Designing a minibinder against a Thiothrix TlpA-family protein

The binder covers a patch on a TlpA disulfide reductase family protein from Thiothrix. One side is largely nonpolar, formed by the target's W41, C42, P43 and P44, with M102 nearby. The other is more polar and includes target E73, the K97 to S99 loop, K103 and R108. The binder, a 93-residue helical protein, meets this surface mainly with helices 4 and 5. All structures and effects on binding described here are computed, and none has been measured.

Target sequence: MTEINPPLAIPELKLPDMDDKLVDIESMKGKVVVVNFWATWCPPCRREMASLENLYQETKDKNVEVIAVNVGEDTDTVFPFINSLDVIPTFAVLLDKDSSAMKRWKARSLPTTYVVNAEGKVIYRAVGGREFDHPDVVNKIQSGLASD

Starting binder: GREILRQYRRARDAAGGDEELRGYALRVLELAEEGRFDDLYETGRELVRRAREKEAPDDFFYALLNFFTAIYHRARDPEDKELVARILEYELQ

The two are predicted to dock like this:
Amino acid sequence: MTEINPPLAIPELKLPDMDDKLVDIESMKGKVVVVNFWATWCPPCRREMASLENLYQETKDKNVEVIAVNVGEDTDTVFPFINSLDVIPTFAVLLDKDSSAMKRWKARSLPTTYVVNAEGKVIYRAVGGREFDHPDVVNKIQSGLASD
Amino acid sequence: GREILRQYRRARDAAGGDEELRGYALRVLELAEEGRFDDLYETGRELVRRAREKEAPDDFFYALLNFFTAIYHRARDPEDKELVARILEYELQ
Repeated sequence: MTEINPPLAIPELKLPDMDDKLVDIESMKGKVVVVNFWATWCPPCRREMASLENLYQETKDKNVEVIAVNVGEDTDTVFPFINSLDVIPTFAVLLDKDSSAMKRWKARSLPTTYVVNAEGKVIYRAVGGREFDHPDVVNKIQSGLASD
Repeated sequence: GREILRQYRRARDAAGGDEELRGYALRVLELAEEGRFDDLYETGRELVRRAREKEAPDDFFYALLNFFTAIYHRARDPEDKELVARILEYELQ
């Protein structure tokens, strides 16, 4: 992952989840938020999905959230896809049906993942797939909880 | 169906007055409707290449992302889906 220094203020992220309930990243201040942009047609997105779930399970009681932002697809596409996975994610899945959040966050390829610290600022960006449950990655993500 | 047309119109509008990019977007729509995915693949690659050479605005590329995503889900054969996925994965990156 590439360190973002100084940390950058996040753009807006307020999108419906798969139950059509609005989720706003502003409600998650005080937590580290892993924001992942993905699509069902994206092979490296699919390959990393289990590692994102493993990260979430390891850290969800340690003030770390995982938000998977689906790009350009709807519930009728995403729901059957999610339920076909060997490891079904339990983190939030949001729908960016018109790709406007992908644009605001300047994600230019999939997957792209941002680590947002507890103050609501981006501290890491990952372009391309990786193992998010690797200890070195988990430690960097958890470093976003540090406050002065 | 309706989703492909909606995304076509978005891509057309995002091309602004660029008649070449509008022409490519229309041709991609026509090929998708005719089920001609080998031709769609070649035309779609050229559309993205020309858009990059012309330094088209970011809005156009995000519109193309949605347009090819809709085409991907319209395609029925796995081989046709793979051709569209190559545009999404390798050309629009």

Trial 1. G1S changes the binder's first residue and R74A a position in helix 4; neither original residue steadily touches the target. The bottom line is that predicted binding is about the same. The new residues also stay clear of the target, and although binder E89 gains a contact with target W41, the starting design is kept.

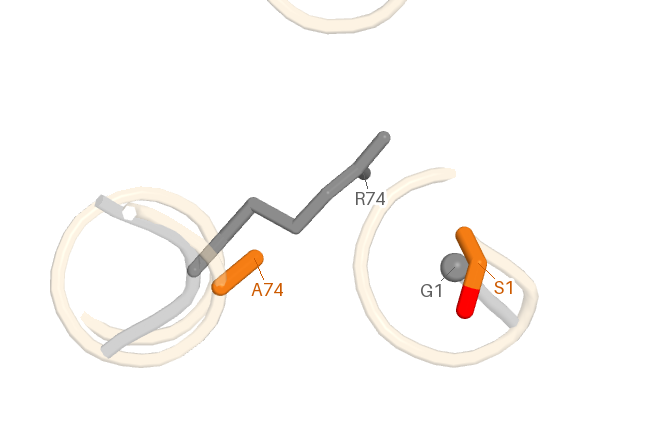
G1S and R74A, with old side chains gray and new ones orange; target residues, blue in the close-ups, are too distant to appear here. Each close-up shows one of several predicted models, with close polar atoms joined by dashes; the text counts only contacts that most of the models share.

Trial 2. L88Q replaces a helix 5 leucine lying against target W41, and Q93N shortens the final residue, which rests on target S109. What this variant does to predicted binding is reduce it sharply. The model finds no reliable placement for the binder. A polar amide may be a poor partner for the tryptophan ring, but the replacements cannot be judged separately.

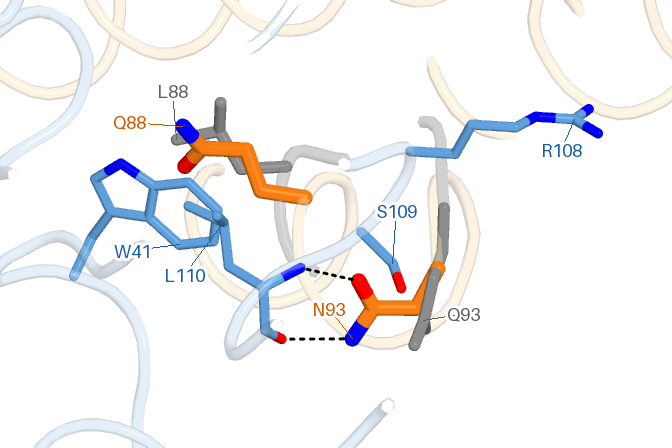
L88Q and Q93N with target W41, R108, S109 and L110.

Trial 3. R10H and N66S alter the binder's contacts with one target loop. R10, in helix 1, lies against target D98 and hydrogen-bonds to its backbone; N66, in helix 4, touches D98 and hydrogen-bonds to S99 and the K97 backbone. In the computational screen, the pair is predicted to weaken binding greatly. No dependable complex emerges. Both new side chains are shorter, so either may fail to reach its partners.

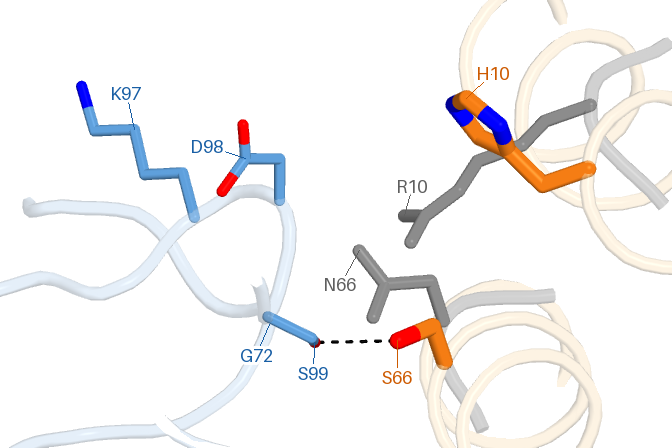
R10H and N66S with target G72, K97, D98 and S99.

Trial 4. Binder L65, in helix 4, sits against target W41 and M102, and L88 also meets W41. With L65I and L88I under evaluation, the result is a binder predicted to be far looser than the best design so far. Its position on the target becomes uncertain. Isoleucine is just as nonpolar as leucine but branches nearer the backbone, which suggests that shape matters.

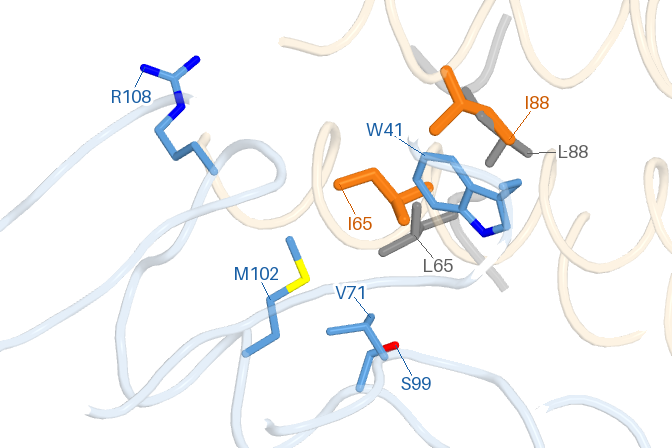
L65I and L88I with target W41, V71, S99, M102 and R108.

Trial 5. L88I now appears alone, changing only that leucine beside target W41. The sequence containing it is predicted to bind much more loosely. Again there is no trustworthy pose. This replacement is therefore enough to cause a loss like that of trial 4, probably because isoleucine fits the ring less well.

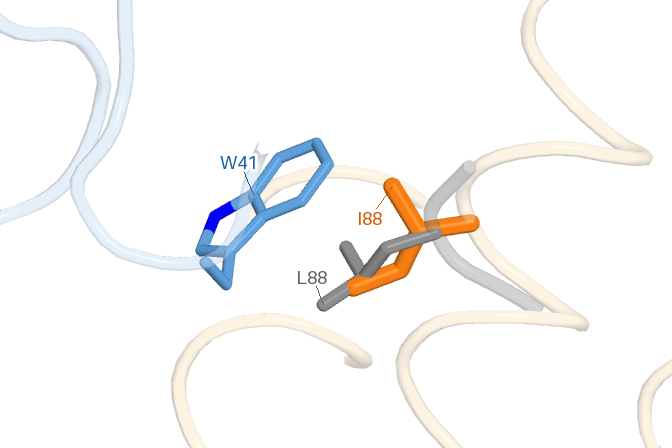
L88I with target W41.

Trial 6. R9E reverses a helix 1 charge that has no lasting target contact, and A85V enlarges a helix 5 residue that grazes target W41. The bottom line is improved predicted binding, and both replacements are carried forward. E9 remains out of contact and V85 still only brushes W41, but binder T69 now packs against that ring. A snugger fit around W41 is plausible, though neither replacement can take the credit alone.

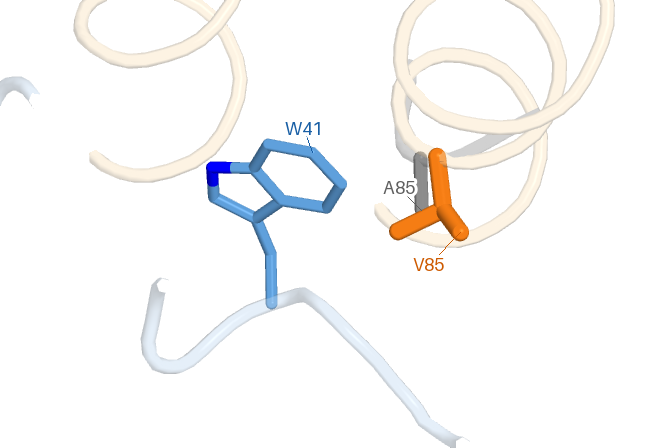
A85V with target W41.

Trial 7. Y62E replaces a helix 4 tyrosine that lies across target S99, M102 and K103 and hydrogen-bonds to the A107 backbone. Relative to the best design so far, the variant cuts predicted binding severely. The model cannot settle on a pose. Glutamate might seem suited to the nearby lysine, but it probably cannot replace the ring's broad packing surface or the hydroxyl's ability to donate a hydrogen bond.

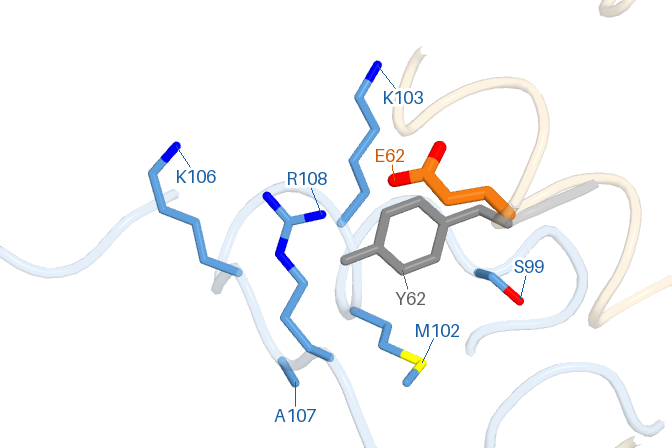
Y62E laid onto the earlier design's pose, with target S99, M102, K103, K106, A107 and R108.

Trial 8. L65F puts an aromatic ring where the binder's leucine meets target W41 and M102. The screen predicts much weaker binding. F65 keeps both contacts, but binder N66 shifts its backbone hydrogen bond from target K97 to D98. The larger ring may push helix 4 out of position, so retaining contacts need not mean retaining the fit.

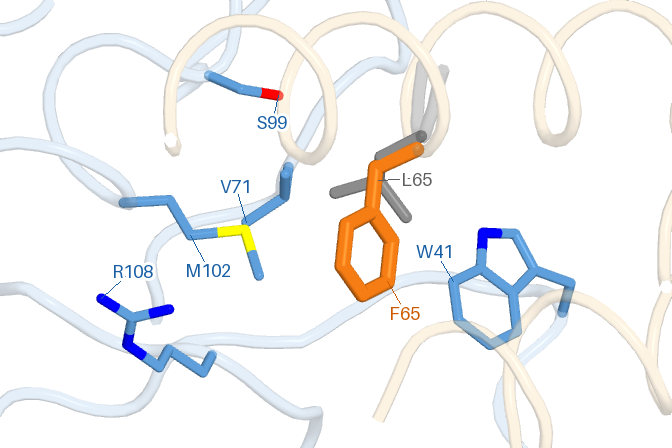
L65F with target W41, V71, S99, M102 and R108.

Trial 9. R10N shortens the arginine that holds target D98, while E89V replaces a helix 5 glutamate resting on target P43. The resulting binder is predicted to be far looser. V89 touches W41 instead, N10 loses steady contact, and binder N66 loses its bond to the target K97 backbone. Weakened attachment to that loop is a likely cause, although E89V may contribute.

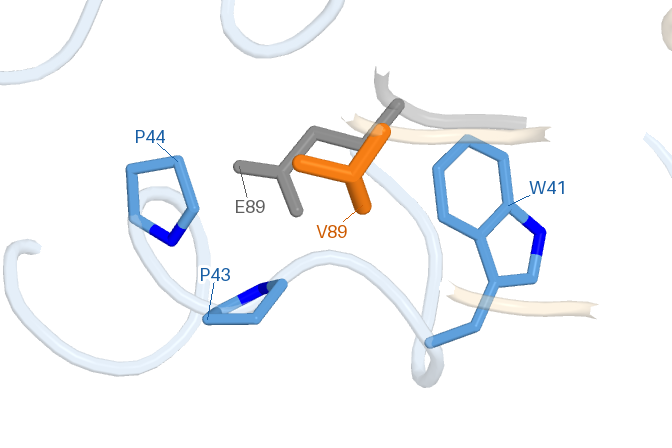
E89V with target W41, P43 and P44.

Trial 10. G1S returns, now with D38E in helix 3; neither binder position has a steady target contact. This sequence is predicted to bind more tightly and becomes the best design so far. The new residues remain off the interface, so contacts do not explain the gain, and it cannot be assigned to either one.

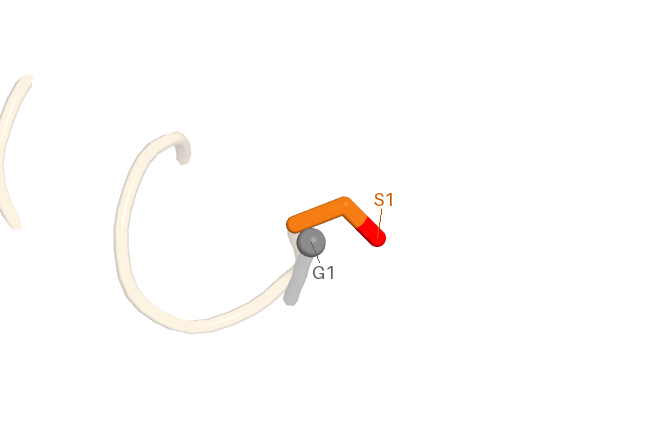
G1S, with no target residue close enough to draw.

Trial 11. E89M replaces the binder glutamate that, in the current design, rests against target P44. The bottom line is better predicted binding, and M89 is kept. The methionine stretches across target W41, C42, P43 and P44. Its long, flexible, uncharged side chain probably suits this nonpolar ridge better than a carboxylate, which is costly to strip of water.

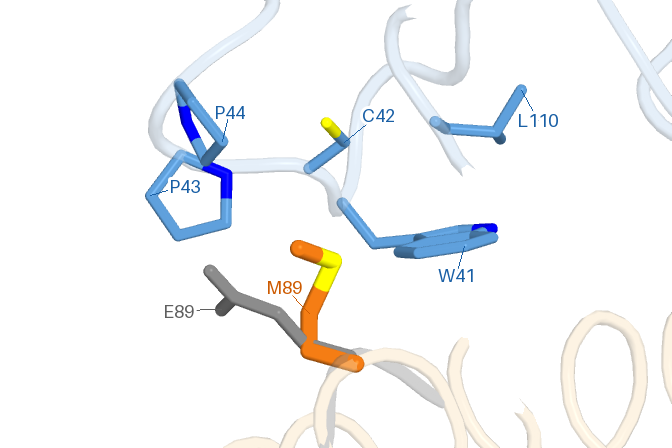
E89M with target W41, C42, P43, P44 and L110.

Trial 12. D58I and Y72W both lie in helix 4, where D58 forms a salt bridge with target R108 and Y72 leans on target W41. Their predicted effect on binding is to reduce it. I58 touches R108 without pairing with its charge, and W72 still meets W41. The missing salt bridge is a reasonable explanation, but the bulkier ring could also be responsible.

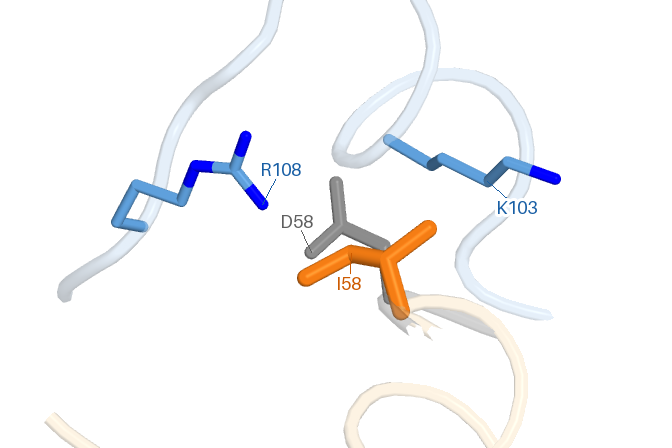
D58I with target K103 and R108.

Trial 13. V48I slightly enlarges a helix 3 residue with no regular target contact. The screen predicts essentially unchanged binding. I48 is likewise away from the interface, which probably explains the tolerance, and V48 stays.

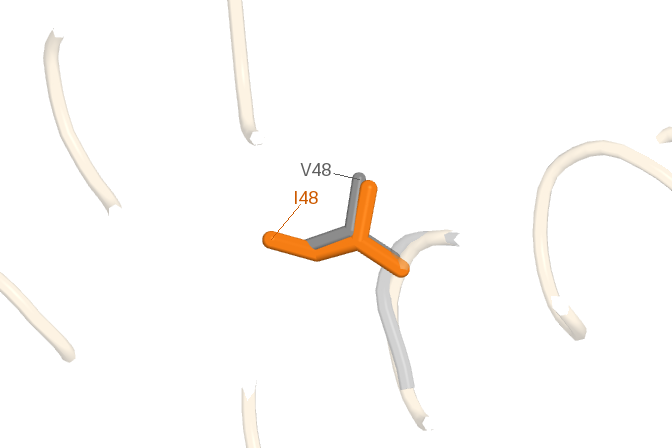
V48I, with no target residue near enough to show.

Trial 14. N66Q lengthens the binder residue bonded to target S99 and the K97 backbone. Q93R replaces the terminal glutamine, which now touches target S109 and bonds to the L110 backbone. The result is predicted to be a looser binder. Q66 preserves its hydrogen bonds, but binder R10 loses target D98 and binder T69 no longer packs on target E73. R93 merely skims target R108 and S109. Crowding at 66 or repulsion between the arginines could be to blame.

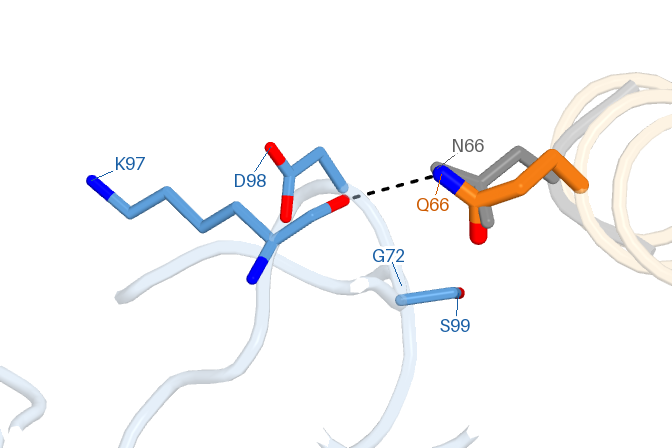
N66Q with target G72, K97, D98 and S99.

Trial 15. L65I and L88F revisit the leucines against target W41, of which L65 also contacts target M102. This sequence is predicted to bind more loosely. F88 still meets W41, but I65 retains only M102. Binder V85 gains target P43, while M89 loses W41 and C42, and R10 stops packing on D98. Together, the altered shapes seem to disturb the fit around the tryptophan.

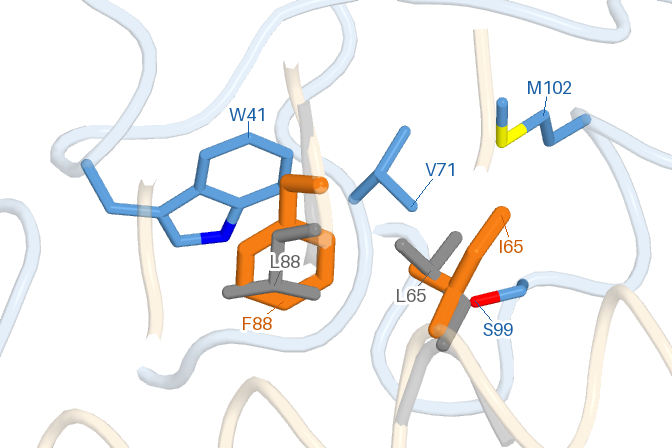
L65I and L88F with target W41, V71, S99 and M102.

Trial 16. N66H places a ring where the binder's asparagine touches target D98 and bonds to S99 and the K97 backbone. The bottom line is far poorer predicted binding. H66 keeps the S99 bond but switches to the D98 backbone, and binder R10 loses D98 altogether; V85 picks up target P43. As with glutamine, a larger residue here may displace R10.

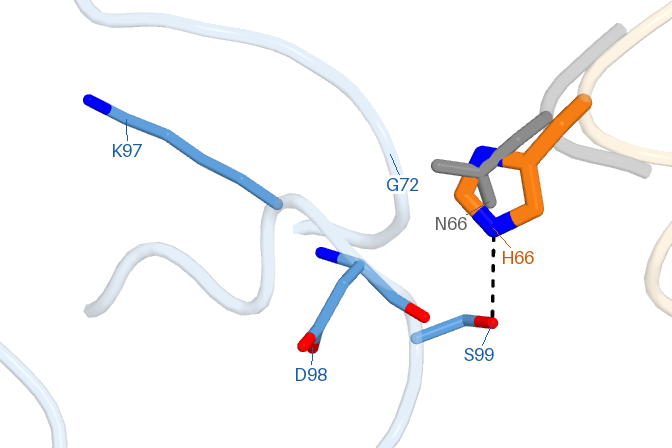
N66H with target G72, K97, D98 and S99.

The best design overall comes from trial 11 and carries G1S, R9E, D38E, A85V and E89M. It is predicted to bind far better than the starting design, with a confidently modelled interface.

Final binder: SREILRQYERARDAAGGDEELRGYALRVLELAEEGRFEDLYETGRELVRRAREKEAPDDFFYALLNFFTAIYHRARDPEDKELVVRILMYELQ

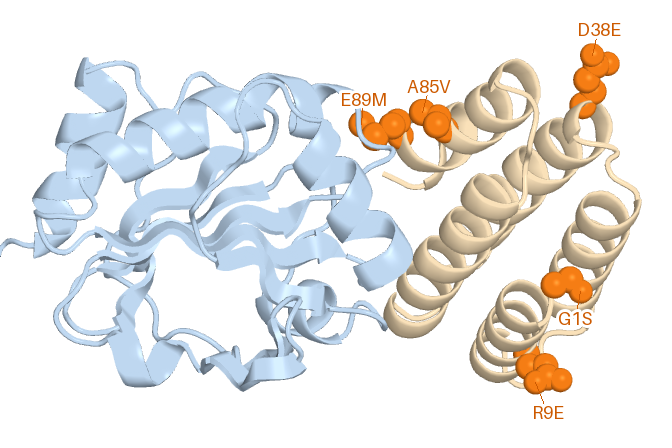
The final complex, with the target pale blue, the binder pale orange and side chains that differ from the start as orange spheres.

The predictions favor closely fitted nonpolar side chains around target W41: leucine at binder positions 65 and 88, and methionine at 89 extending over the prolines. They also favor tyrosine at 62, against target M102 and K103, and the compact N66 working with the long R10 on the target's K97 to S99 loop. Binder D58, Y72 and Q93 look worth keeping, although each was changed only alongside another residue. The salt bridge from binder D59 to target K103, and the hydrogen bonds from binder T69 and H73 to target W41 and E73, remain untested.

The clearest replacements to avoid, on these predictions, are isoleucine at 88, phenylalanine at 65, glutamate at 62 and histidine at 66. Paired replacements also argue against shortening R10 or making position 88 polar.